# Nanobody substitutions against a Bacteroidota helix-turn-helix protein

A surface that mixes acidic and nonpolar side chains poses a chemical problem: a binder must cover the greasy groups without stranding the charges away from water or a partner. The site considered here, on a helix-turn-helix protein from Bacteroidota, had this mixed character.

Target sequence: MTTGAILKAFRERNNLSQEDVASFLSVKREVLSYYENDSREAPLDVLEKLADLYGADLTDFFETEYNQVKANIAFAFRANGIEKSDLSEIAQFRKVVKNYFKILELERNNG

Starting nanobody sequence: DVQLQASGGGSVQAGGSLRLSCVASQNLSDSKLVGWYRQVPGSQRERVALIVKTSISYAGSVEGRFTISRDNAKNSIYLQMNNLKPEDSAVYYCRARYDSFYWGQGTQVTVSS

In silico complex, binder last:
């Protein structure tokens, strides 16, 4: 899968419109559409914000194997029924949770 | 304009090890995304290992056997490949992102049973 296709799949899994996500990013909807159809490469800082919003690991957006992409989306957090004004708070919360679980995995695996 | 030069491929018996190296023509500290991909004839390139900022991920088929690392002082990206299997035979490509993505030319890895 391409990065754009993965971004779209994560957005749709989270029940968010392109306008919702574009507003969160402070870009025009058309710019998000270009990222999702691969006509523009999303900057890494944009991908970071999207990873936090979607509850995804940043590396998930560069996975090429379709079944692994599906698995990654299934494990990500989602924001159903959340107003646009809350998206930044949700993204920050998901970032903290993701980082906490990574630290626990490293400690469990390596002490 | 970034050039990536991959090396360290070769032929090895199953169970053996190889270390791939990739040298960047620009300061690697300016890149927050580096990785290794591989391709067998007739297939698309697949992710083997990826570092994005502090996050590292591996393809499930190589996890526990391969280790990606970077050395910014040497402008180098490495892939340590242990316990190699015939199914690891492929052309391996390094990748780095600066303002856009850049690919190395690739280095052939052949693992005999």

All structures and binding effects below were computed, not measured. Residues are numbered sequentially along each chain, not by an antibody convention. Each design was made from, and compared with, the baseline, meaning the best design up to that point.

## Design 1

The substitutions were K to E at position 53 and S to Y at position 55 in CDR2, with S to G at position 100 in CDR3. The predicted binding outlook was negative. Neither this design nor the starting nanobody could be placed reliably on the target, so contacts offered no explanation.

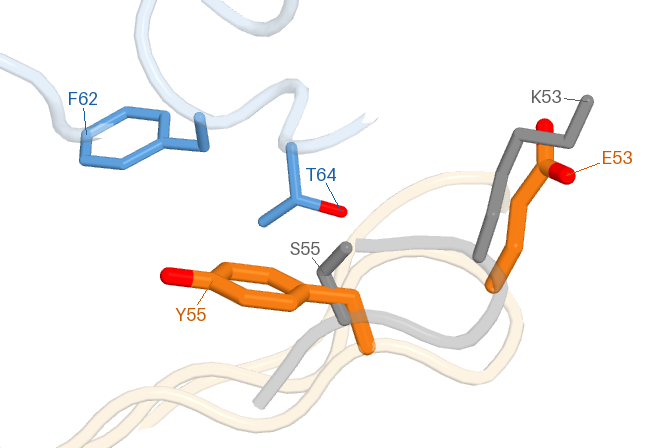
Substitutions at positions 53 and 55 near target F62 and T64, with the old binder overlaid on the new pose (old side chains gray, new ones orange, target residues blue). In every panel, a dashed line is a polar contact in that particular model; the text goes by what most predictions agree on, which may be fewer bonds.

## Design 2

Changing F to L at position 101 in CDR3 was expected to strengthen the complex. A defined pose emerged, in which L101 rested against target F62 and its backbone hydrogen-bonded to target E41. Leucine's nonpolar branches plausibly suited the aromatic ring. This design became the baseline.

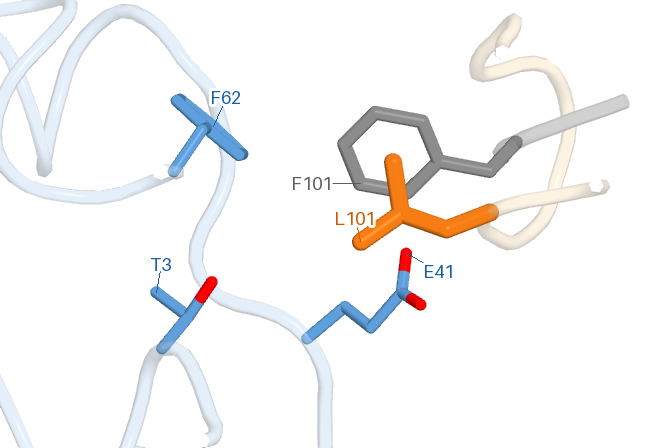
F to L at position 101, with target T3, E41 and F62.

## Design 3

With R to Y at position 97 in CDR3, predicted binding was greatly reduced. R97 had formed a salt bridge with target E41, hydrogen-bonded to the backbone of target A42 and lain against target L44. The tyrosine variant had no dependable pose, suggesting that this arrangement relied on the arginine.

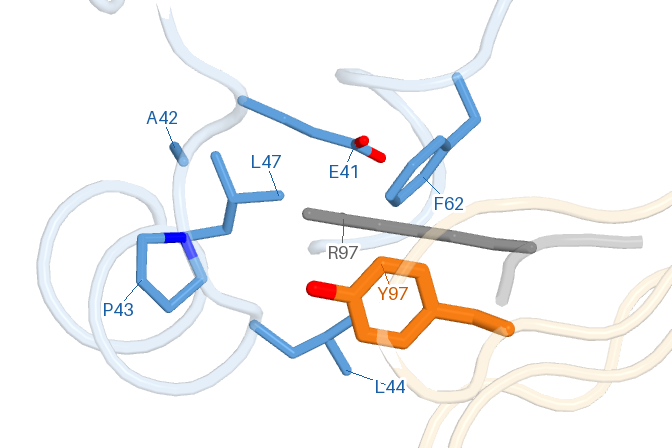
R to Y at position 97, with target E41, A42, P43, L44, L47 and F62.

## Design 4

Combining S to V at position 57 in CDR2, R to Y at position 97 and L to F at position 101 gave a far better predicted binder, which became the baseline.

The pose shifted. V57 still touched target T59, without serine's hydrogen bond. Y97 lay against target P43 and L44 and hydrogen-bonded to the L44 backbone, while F101 packed against target E41 and F62. Binder R95 took over the salt bridge to target E41. Framework R47 engaged target E63 and T64, as binder Y37 and R45 lost their contacts with that loop.

No single substitution could be credited. The contrast with design 3 indicated that the value of Y97 depended on the residues at positions 57, 101 or both.

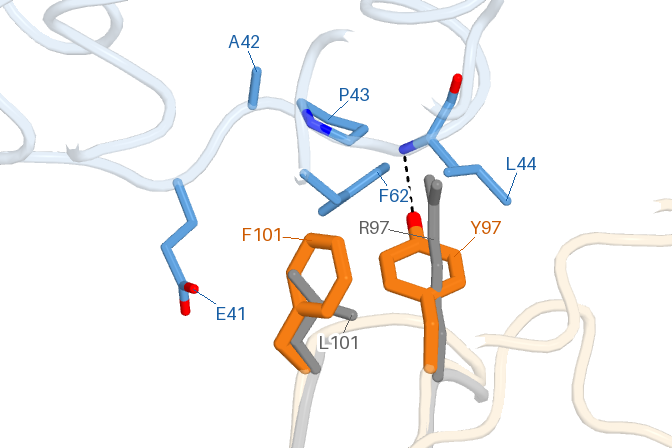
R to Y at position 97 and L to F at position 101, with target E41 to L44 and F62, the old binder overlaid on the new pose.

## Design 5

With K to E at position 53, Y to R at position 97 and F to Y at position 101, predicted binding fell sharply. No reliable pose remained. K53 had formed a salt bridge with target E48, which glutamate might instead repel, but the two CDR3 substitutions also altered interface rings and confounded that explanation.

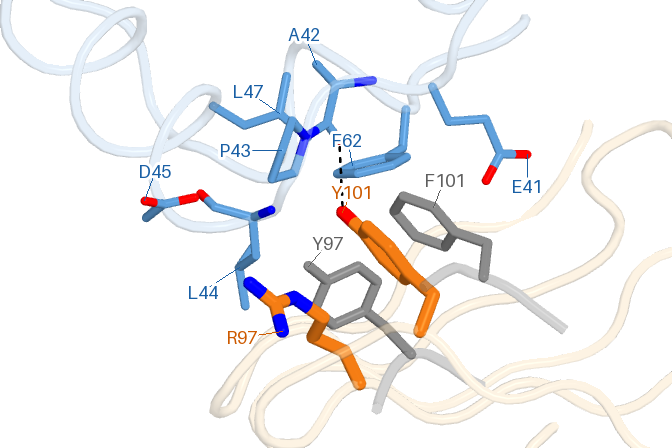
Y to R at position 97 and F to Y at position 101, with target E41 to D45, L47 and F62.

## Design 6

For F to Y at position 101 alone, the computed direction of binding was downward. Tyrosine kept the contact with target E41 and hydrogen-bonded to the backbone of target A42, but left target F62. Binder R47 lost target E63 and T64. New packing by binder L33, R47 and V52 apparently did not compensate.

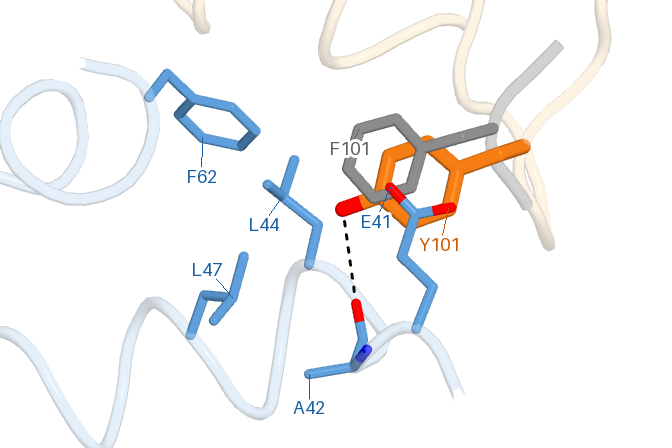
F to Y at position 101, with target E41, A42, L44, L47 and F62.

## Design 7

Changing L to R at position 50 in CDR2 made the predicted outlook strongly negative. L50 had packed against target F62, and the variant lacked a credible pose. A long, charged side chain probably fitted poorly into this nonpolar contact.

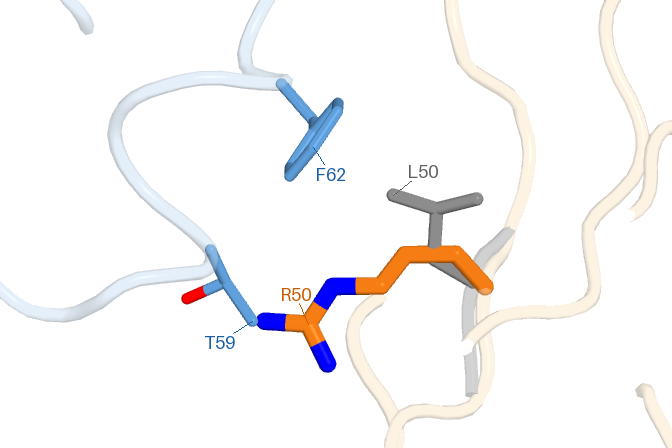
L to R at position 50, with target T59 and F62, the variant overlaid on the earlier pose.

## Design 8

Substituting V to S at position 52 in CDR2 was expected to weaken the complex greatly. V52 had covered target L58 and T59, whereas the serine variant could not be positioned with confidence. Serine, being small and polar, presumably offered too little surface to pack there.

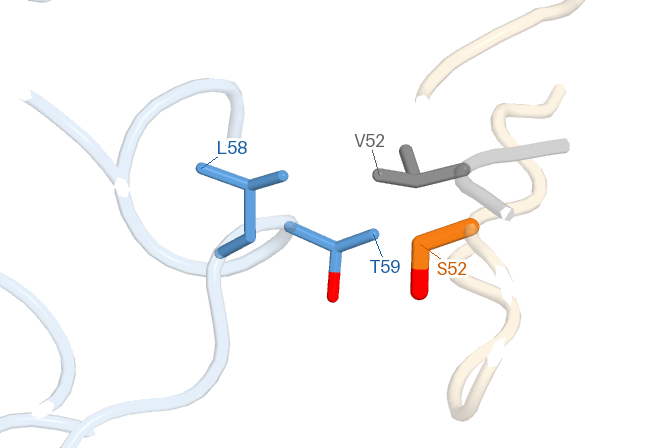
V to S at position 52, with target L58 and T59.

## Design 9

With V to Y at position 52, predicted binding was enhanced. Tyrosine gave up target T59 but kept L58, and it both packed against and hydrogen-bonded to target E48. A nonpolar ring with a polar tip seemed well matched to a leucine beside a glutamate.

Binder K32 in CDR1 replaced K53 as the salt-bridge partner of target E48, and binder R47 gained contact with target F62. This design became the baseline.

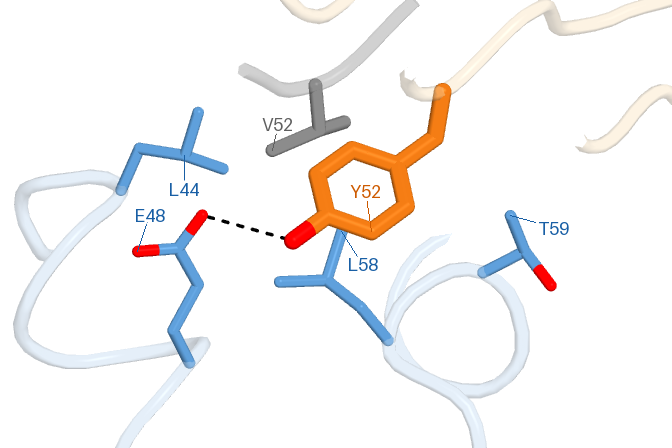
V to Y at position 52, with target L44, E48, L58 and T59.

## Design 10

Combining Y to V at position 52, Y to R at position 97 and F to Y at position 101 gave a far poorer predicted binder. No defined pose survived. The rings that had met target E48, L58, P43, L44 and F62 were all altered together, so their contributions could not be separated.

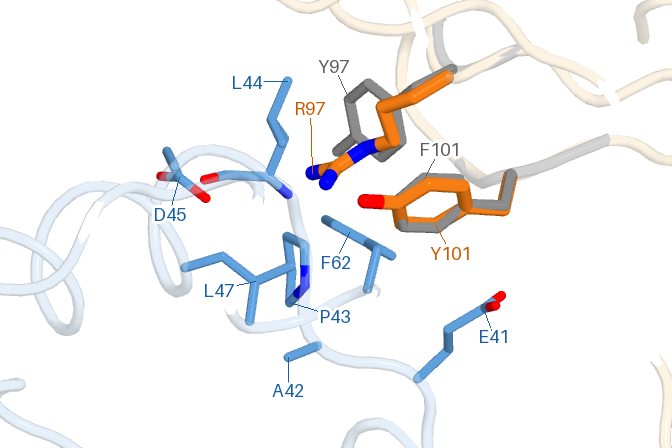
F to Y at position 101 and Y to R at position 97, with target E41 to D45, L47 and F62, the variant overlaid on the earlier pose.

## Design 11

With Y to K at position 97, computed binding fell steeply. The nanobody adopted a different pose, in which lysine only grazed target F62, E63 and T64. A flexible, charged chain apparently could not replace the flat ring against target P43 and L44, despite the acidic residues nearby.

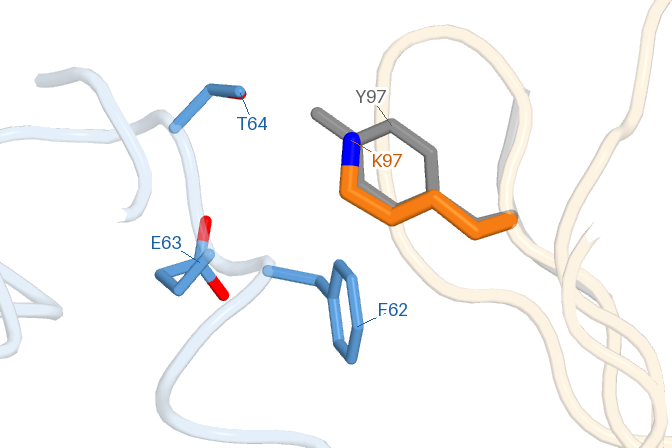
Y to K at position 97, with target F62, E63 and T64, the old binder overlaid on the new pose.

## Design 12

For F to Y at position 101, now alongside Y52, the predicted direction was downward. As in design 6, tyrosine exchanged packing on target F62 for a hydrogen bond to the target A42 backbone. Binder L33 and Y52 gained target L44, and R47 bonded to the target F62 backbone, but R47 lost its salt bridge to target E63 and its bond to T64. The added hydroxyl seemed to draw the interface into a less favorable arrangement.

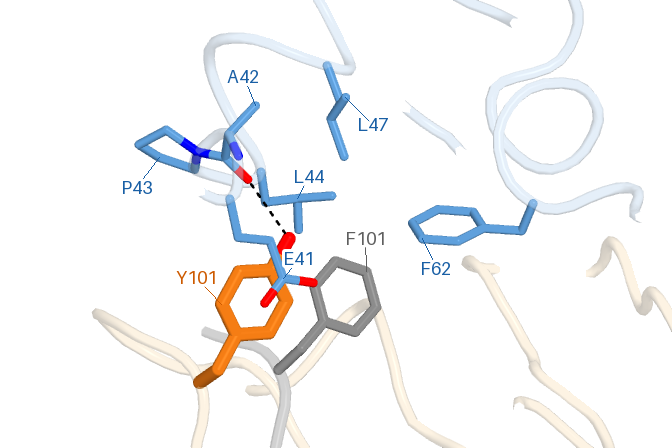
F to Y at position 101, with target E41 to L44, L47 and F62.

## Design 13

The substitutions Y to A at position 52, Y to Q at position 97 and F to H at position 101 made the predicted outlook strongly negative. The pose became indeterminate. Each replacement was smaller or more polar, so their combined effect was probably to strip packing from target L58, P43, L44 and F62.

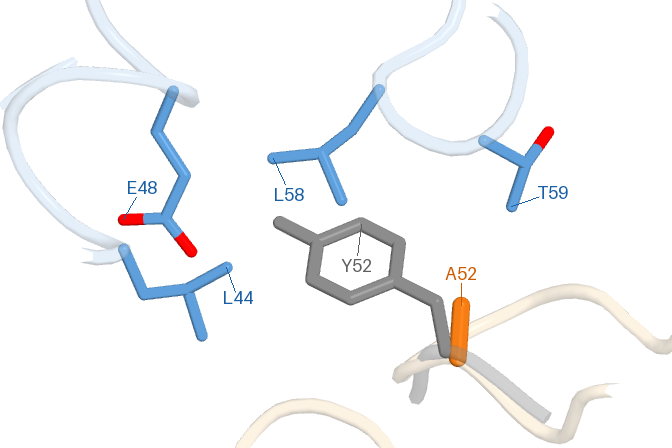
Y to A at position 52, with target L44, E48, L58 and T59, the variant overlaid on the earlier pose.

## Design 14

Together, L to Y at position 33 in CDR1, L to F at position 50 and Y to M at position 97 were expected to weaken the complex greatly. No trustworthy pose was found. Both leucines had touched target F62, and larger rings may have crowded it, although the loss of Y97 could also have been responsible.

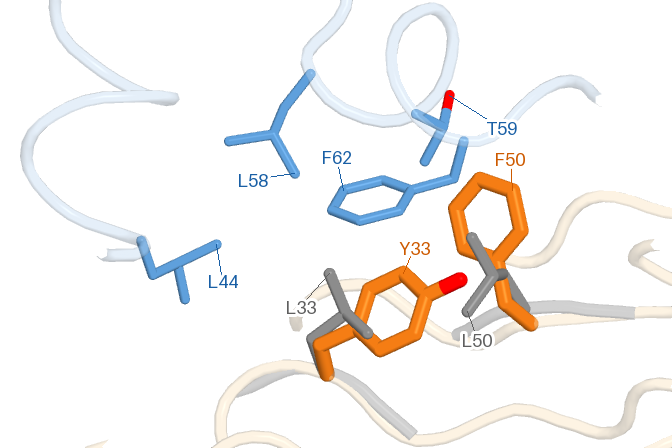
L to F at position 50 and L to Y at position 33, with target L44, L58, T59 and F62, the variant overlaid on the earlier pose.

## Design 15

With Y to R at position 97 alone, predicted binding was greatly reduced. In a different pose, arginine hydrogen-bonded to the backbone of target F62, and the ring's contacts with target P43 and L44 were gone. It did not recover the salt bridge to target E41 seen in design 2, perhaps because binder R95 already filled that role in the baseline arrangement.

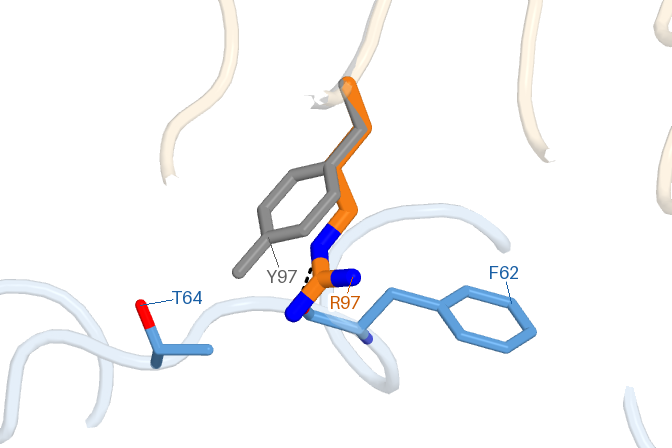
Y to R at position 97, with target F62 and T64, the old binder overlaid on the new pose.

## Design 16

Combining L to P at position 50, Y to N at position 52 and F to I at position 101 gave a far poorer predicted binder. Its placement was unresolved. Two residues touching target F62 had changed, along with the ring spanning target E48 and L58. Proline might also have distorted the backbone, but no cause was isolated.

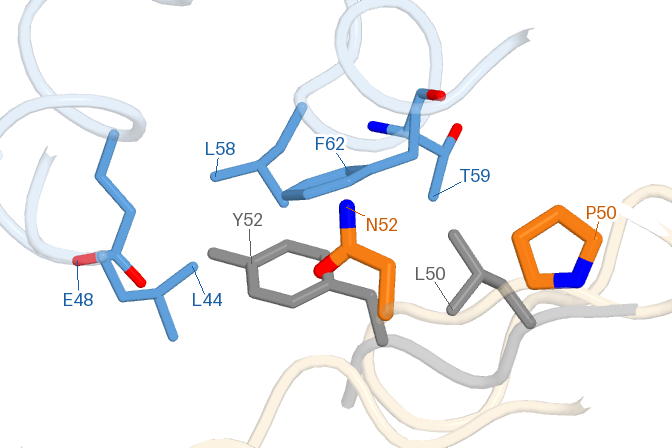
Y to N at position 52 and L to P at position 50, with target L44, E48, L58, T59 and F62, the variant overlaid on the earlier pose.

## Design 17

With Y to N at position 52, K to N at position 53 and Y to I at position 97, computed binding fell sharply. The pose shifted: N52 met target E41 and L44 instead of E48 and L58, and I97 moved to target T59 and F62. N53 made no lasting contact, though K53 had only brushed target E48. Binder R47 lost target E63 and T64, and V57 lost target T59. The two tyrosines may have held the nanobody in register.

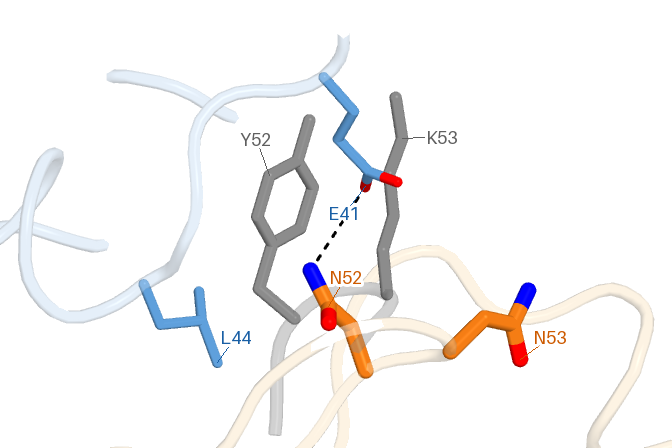
Y to N at position 52 and K to N at position 53, with target E41 and L44, the old binder overlaid on the new pose.

## The final design and what the predictions favor

Design 9 was the best overall, with a confidently modelled interface and far better predicted binding than the start. It carried V to Y at position 52, S to V at position 57 and R to Y at position 97.

Final sequence: DVQLQASGGGSVQAGGSLRLSCVASQNLSDSKLVGWYRQVPGSQRERVALIYKTSIVYAGSVEGRFTISRDNAKNSIYLQMNNLKPEDSAVYYCRAYYDSFYWGQGTQVTVSS

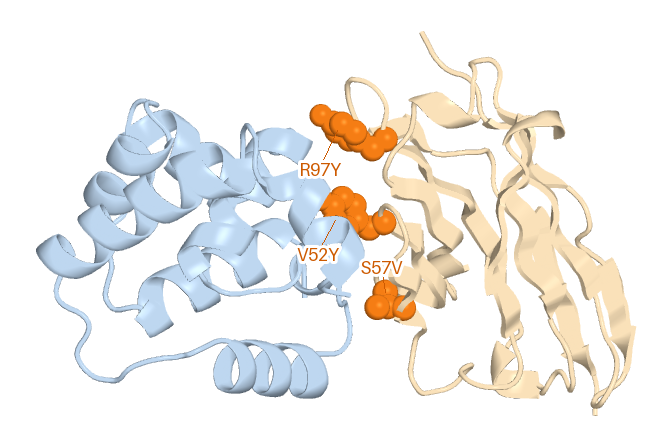
The final complex, with the target pale blue, the binder pale orange and side chains that differ from the start as orange spheres.

The predictions favored nonpolar cover for target F62, supplied by binder L33, L50 and F101, with V57 against target T59. They also favored two tyrosines that combined packing with hydrogen bonding: Y52 across target E48 and L58, and Y97 on target P43 and L44, the latter in the company of V57 and F101. Binder K32, R95 and R47 paired with target E48, E41 and E63, respectively, although these salt bridges were never tested by single substitutions.

In this arrangement, the predictions argued against arginine at position 50, a small polar residue at 52, a positive charge at 97 and a hydroxyl on the ring at 101. They favored keeping the packing positions leucine-like or aromatic, with positive charges placed where they could reach the target's glutamates.